Engineer: The target is a DUF4031 domain-containing protein from Actinomycetota: MAVYVDNAFAVGNWGRWTGGGHLQADTPEELHEFAGRIGLRREWFQAKPGRPENDHYDLTRKGRERALELGAVDEDRAAGARRRRVIRQDRQTRGATAQADCW

The starting minibinder is: SITFDEFSIEEKEDLLEEFIDDLIDHKAVPGDPREQPDAWIAEAIRLFAYALGGPDALTDDQKAELDAMGRPLLARRLQ

Analyst: All structures and binding effects here are computed predictions, not measurements.

Engineer: How does the binder fare with E6→L, F7→T and L15→K together?

Analyst: It comes out far behind the start in the prediction. In a binder loop, E6 forms salt bridges with target R82 and R85, and F7 rests against target A78, A81, R82 and R85. Binder L15, in helix 1, touches target A81. The mutant has no reliable pose, so the damage cannot be traced to one change.

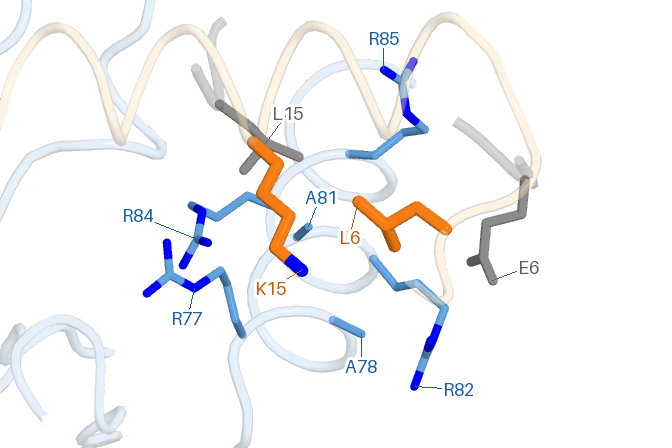
E6→L and L15→K near target A81, R82 and R85, with old side chains gray, new ones orange and target residues blue. Throughout, dashed lines are the polar contacts of just the one model drawn; a bond that most other predictions lack is treated as absent in the text.

Engineer: What about H26→F, in helix 1?

Analyst: It probably underperforms in silico. The histidine sits against the target's aromatic F9, W14 and W17 and hydrogen-bonds to its D58. Phenylalanine keeps those neighbors but cannot make the bond, which may contribute.

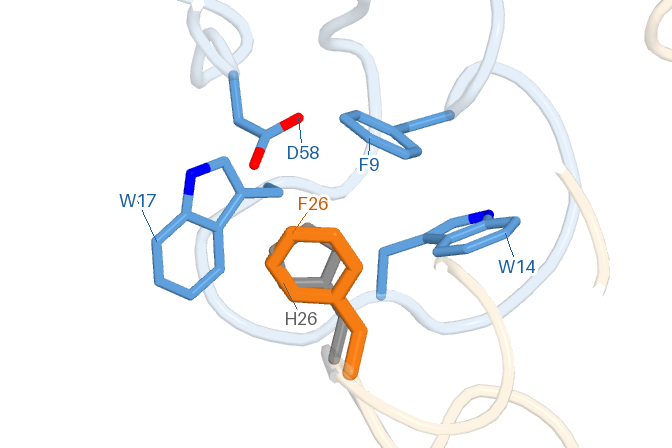
H26→F beside target F9, W14, W17 and D58.

Engineer: And L15→P, D22→S and F48→L?

Analyst: The combination is predicted to be very harmful, and no dependable pose emerges. Binder D22 normally contacts target F9 and W14, hydrogen-bonds to target H22 and pairs with target R77, which binder F48 only grazes from helix 2. Serine may give up those contacts and proline may distort helix 1, but their effects cannot be separated.

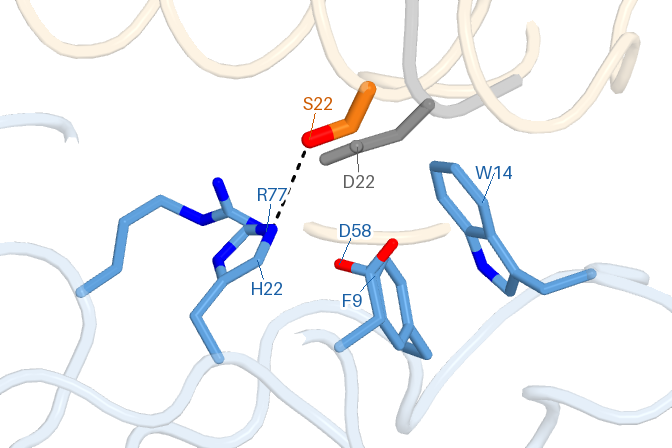
D22→S among target F9, W14, H22, D58 and R77.

Engineer: What does H26→Y do?

Analyst: It is probably harmful in the prediction, so the start remains the incumbent. Tyrosine keeps both the aromatic contacts and a hydrogen bond to target D58, while binder D22 loses its salt bridge to target R77. A missing hydrogen bond therefore cannot explain both replacements. Perhaps histidine's smaller ring fits better.

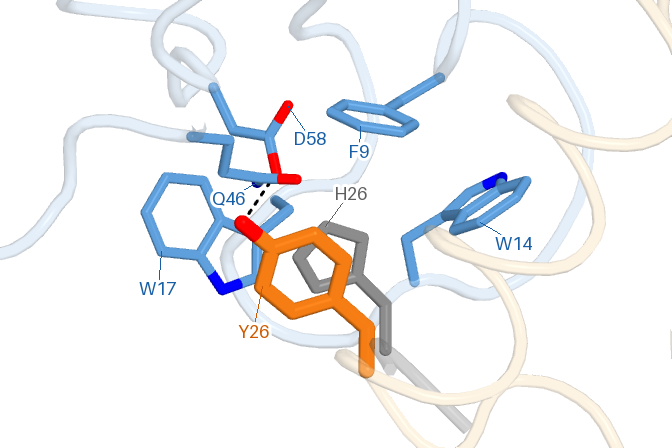
H26→Y beside target F9, W14, W17 and D58.

Engineer: How about F7→L alone?

Analyst: It outperforms the start by a wide margin in silico and becomes the incumbent. Of phenylalanine's target partners, leucine keeps only A78. However, binder I2 now reaches target A78 and R82, and binder E6 gains a backbone hydrogen bond to that arginine, although binder D22 loses its bridge to target R77. The smaller side chain may let the whole loop settle against the target helix.

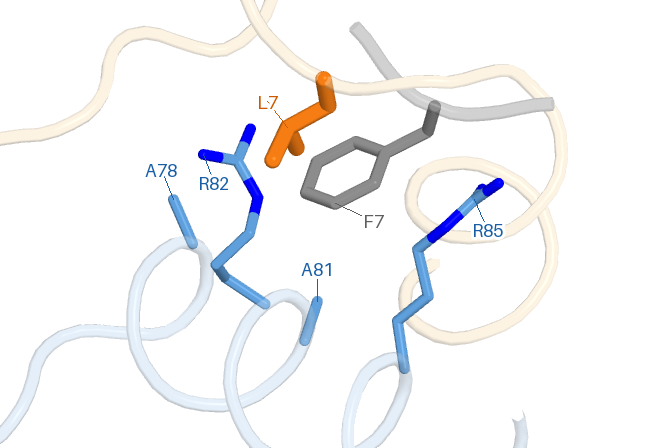
F7→L beside target A78, A81, R82 and R85.

Engineer: What happens with D14→R, in helix 1?

Analyst: The prediction puts it behind the incumbent. There, the aspartate hydrogen-bonds to target N54 and forms salt bridges with target R84 and R88. Arginine loses these and places a positive charge near target R51 and R88, where repulsion is likely.

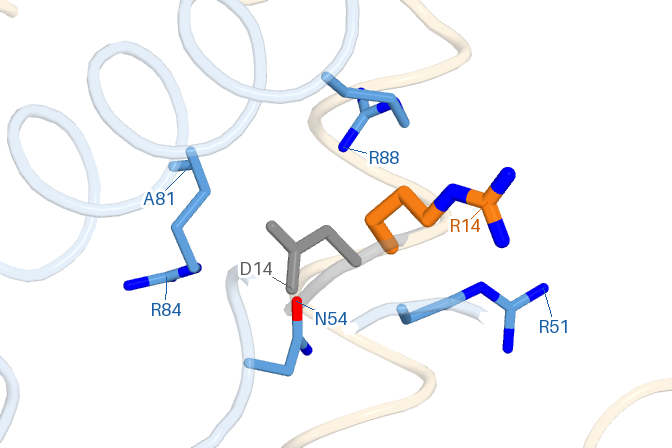
D14→R near target R51, N54, R84 and R88.

Engineer: And E17→P, a turn further along?

Analyst: It underperforms badly in silico. The glutamate forms a salt bridge with target R51, whereas proline makes no lasting contact. Proline also lacks the backbone amide hydrogen that a helix needs, so it may disturb helix 1. Consistent with that, binder E10 loses its bridge to target R88.

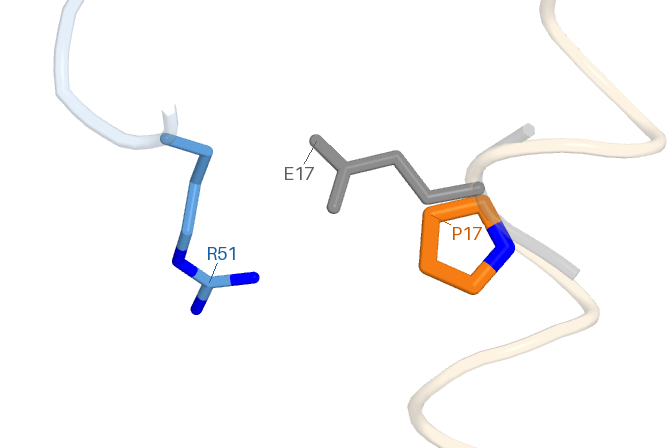
E17→P beside target R51.

Engineer: What does E10→D do?

Analyst: It is predicted to be harmless but no improvement, so the incumbent stays. From helix 1, the glutamate lies against target R85 and R88 and pairs with both. Aspartate retains just the R88 salt bridge, suggesting that a shorter acid suffices.

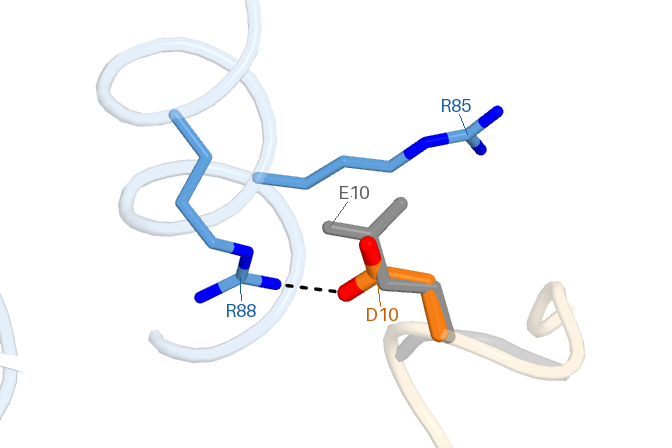
E10→D beside target R85 and R88.

Engineer: How about D14→F, F19→Y and D22→N together?

Analyst: This mutant comes out far behind in the prediction. Binder F14 touches target A81, R84 and R88 but cannot form the aspartate's salt bridges. Binder position 19 shifts from target W14 to R77, and position 22 keeps target W14 while losing F9 and the hydrogen bond to H22. Removing acids from this arginine-rich interface is a plausible cost, though no change is isolated.

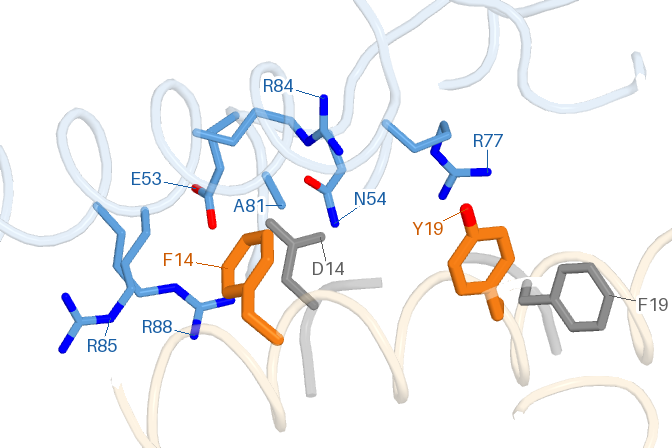
D14→F and F19→Y near target N54, R77, A81, R84 and R88.

Engineer: What about L15→V?

Analyst: It is predicted to be helpful and joins F7→L in the incumbent. Leucine touches target R77 and A81, while valine touches only R77. Binder D14 now rests on target A81, and binder D22 regains its salt bridge to target R77. Less bulk may let helix 1 seat more closely.

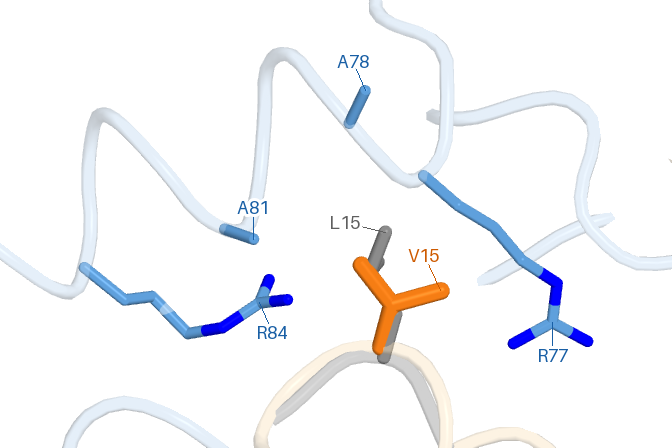
L15→V beside target R77, A78, A81 and R84.

Engineer: And D14→G?

Analyst: It underperforms the incumbent in silico. Glycine holds none of the aspartate's contacts with target N54, A81, R84 and R88, and may also loosen the helix. Together with the arginine result, this suggests that the acid itself is useful.

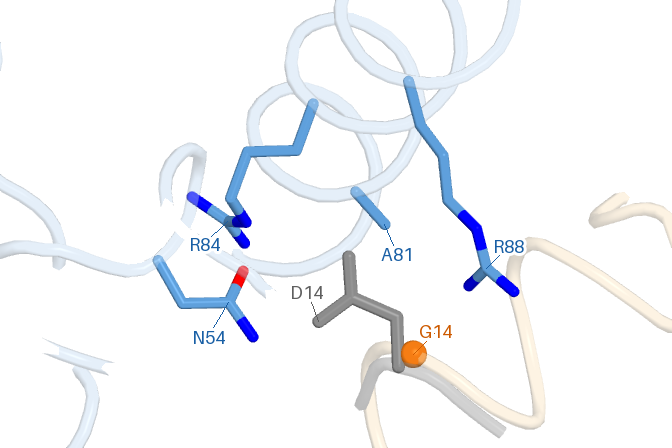
D14→G near target N54, A81, R84 and R88.

Engineer: How does E17→Q fare?

Analyst: It comes out about level in the prediction, and the incumbent stays. Glutamine only brushes target R51, so the salt bridge seems dispensable. That points to backbone disruption as proline's likelier problem at this position.

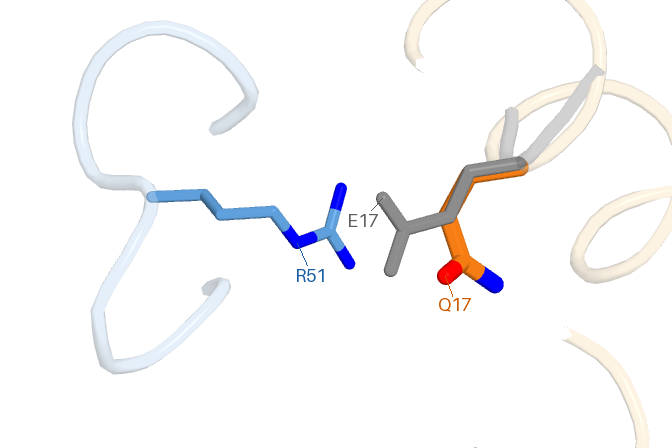
E17→Q beside target R51.

Engineer: What about Y50→D, in helix 2?

Analyst: The change is predicted to be harmless, with no gain to carry forward. Both side chains merely graze target V11, which may be why such different chemistry matters so little.

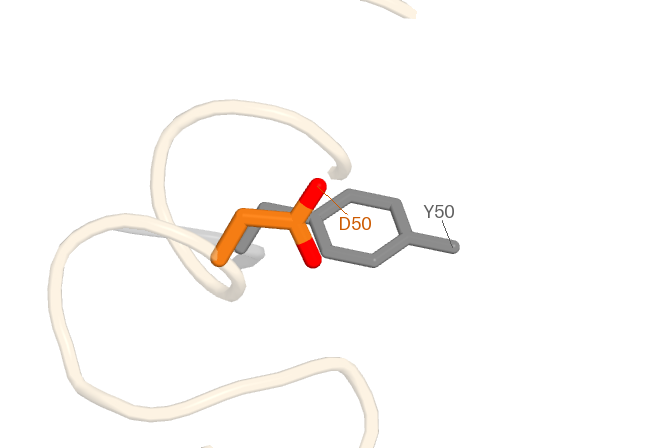
Y50→D, with no target residue near enough to draw.

Engineer: And E11→K, in helix 1?

Analyst: In silico, it underperforms severely. The glutamate lies against target A81, R82 and R85, forming salt bridges with both arginines. Lysine only touches R82, and binder E10 and D14 lose their bonds to target R88 and N54, respectively. Reversing the charge probably unsettles this whole stretch.

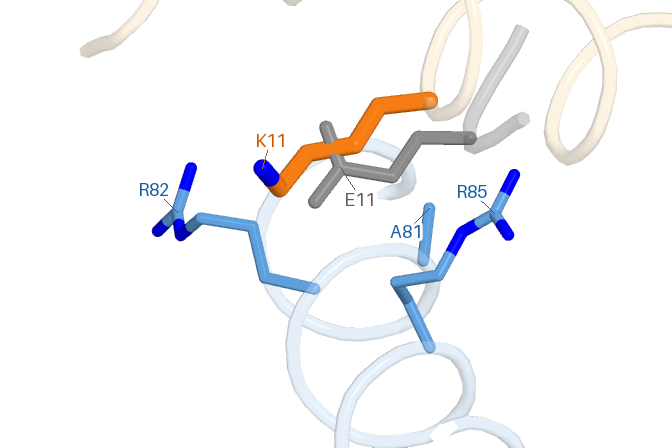
E11→K beside target A81, R82 and R85.

Engineer: What do L7→A, E17→K and Y50→Q do together?

Analyst: They come out behind in the prediction. Binder position 7 loses target A78, as does binder I2, and position 17 loses target R51. Position 50 stays marginal. Alanine may be too small to seat the loop, but the charge reversal at 17 could also contribute.

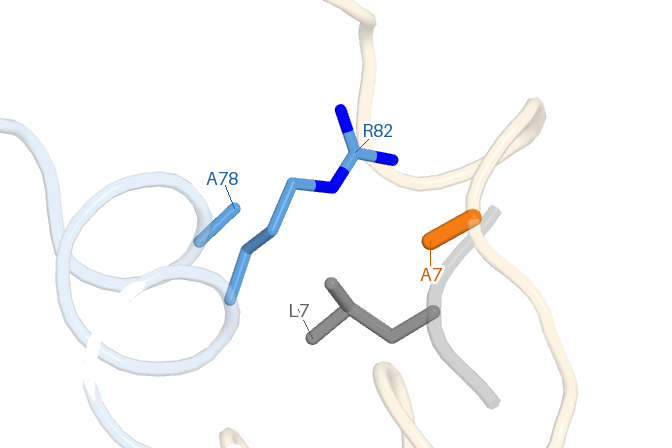
L7→A near target A78 and R82.

Engineer: How about E17→Q, E18→F and D25→N?

Analyst: This mutant outperforms the incumbent in silico and replaces it. Binder E18 bonds with target N54, R77 and R84, but sits near the like-charged target D6. Phenylalanine removes that charge and nestles against target H22, N54, H56 and R84. Binder N25 hydrogen-bonds to target Q46, which the aspartate hardly reaches, while binder Q17 lets go of target R51. Since E17→Q alone is neutral, the gain probably comes from one or both of the other changes.

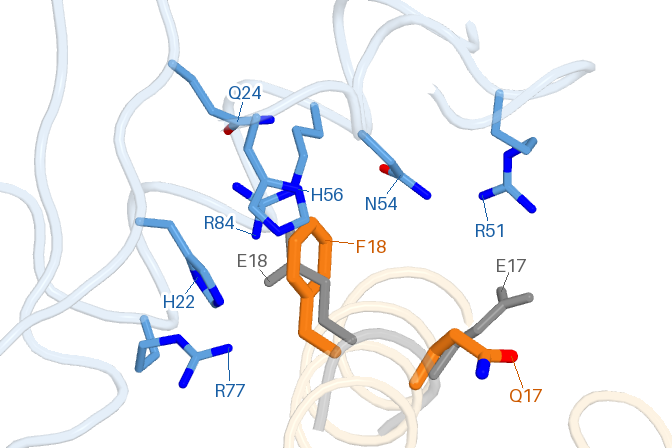
E18→F and E17→Q near target H22, R51, N54, H56 and R84.

Engineer: Which design is best overall?

Analyst: The one carrying F7→L, L15→V, E17→Q, E18→F and D25→N, which comes out far ahead of the start with a confidently predicted interface: SITFDELSIEEKEDVLQFFIDDLINHKAVPGDPREQPDAWIAEAIRLFAYALGGPDALTDDQKAELDAMGRPLLARRLQ

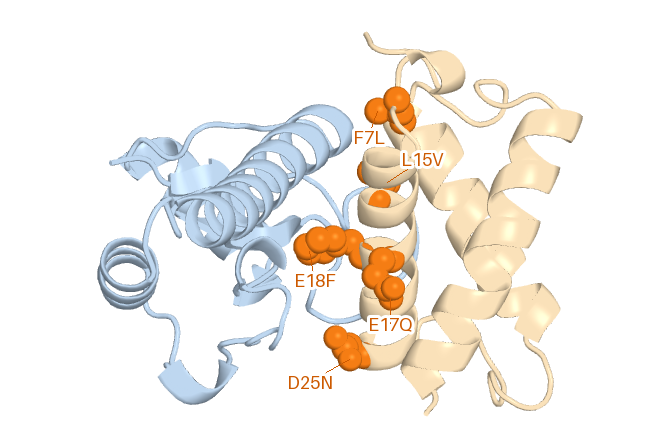
The final complex, with the target pale blue, the binder pale orange and side chains that differ from the start as orange spheres.

Engineer: So what does this target want from a binder?

Analyst: The predictions favor acids on helix 1, at binder positions 10, 11 and 14, facing target R82, R84, R85 and R88. The evidence is strongest for 11 and 14, while either acid serves at 10. They also favor moderately sized hydrophobic side chains: leucine at binder position 7 against target A78, and valine at 15 against target R77.

Further along, binder D22, L23, H26, A28 and L47 gather around target W14, with D22 hydrogen-bonding to target H22, and H26 to target W17 and D58. Histidine is probably preferable to a larger ring at 26. Binder F18 and N25 are supported only in combination, and positions 17 and 50 tolerate some variation.

The predictions disfavor positive charge at binder positions 11 and 14, removing the side chain at 14, and proline within helix 1.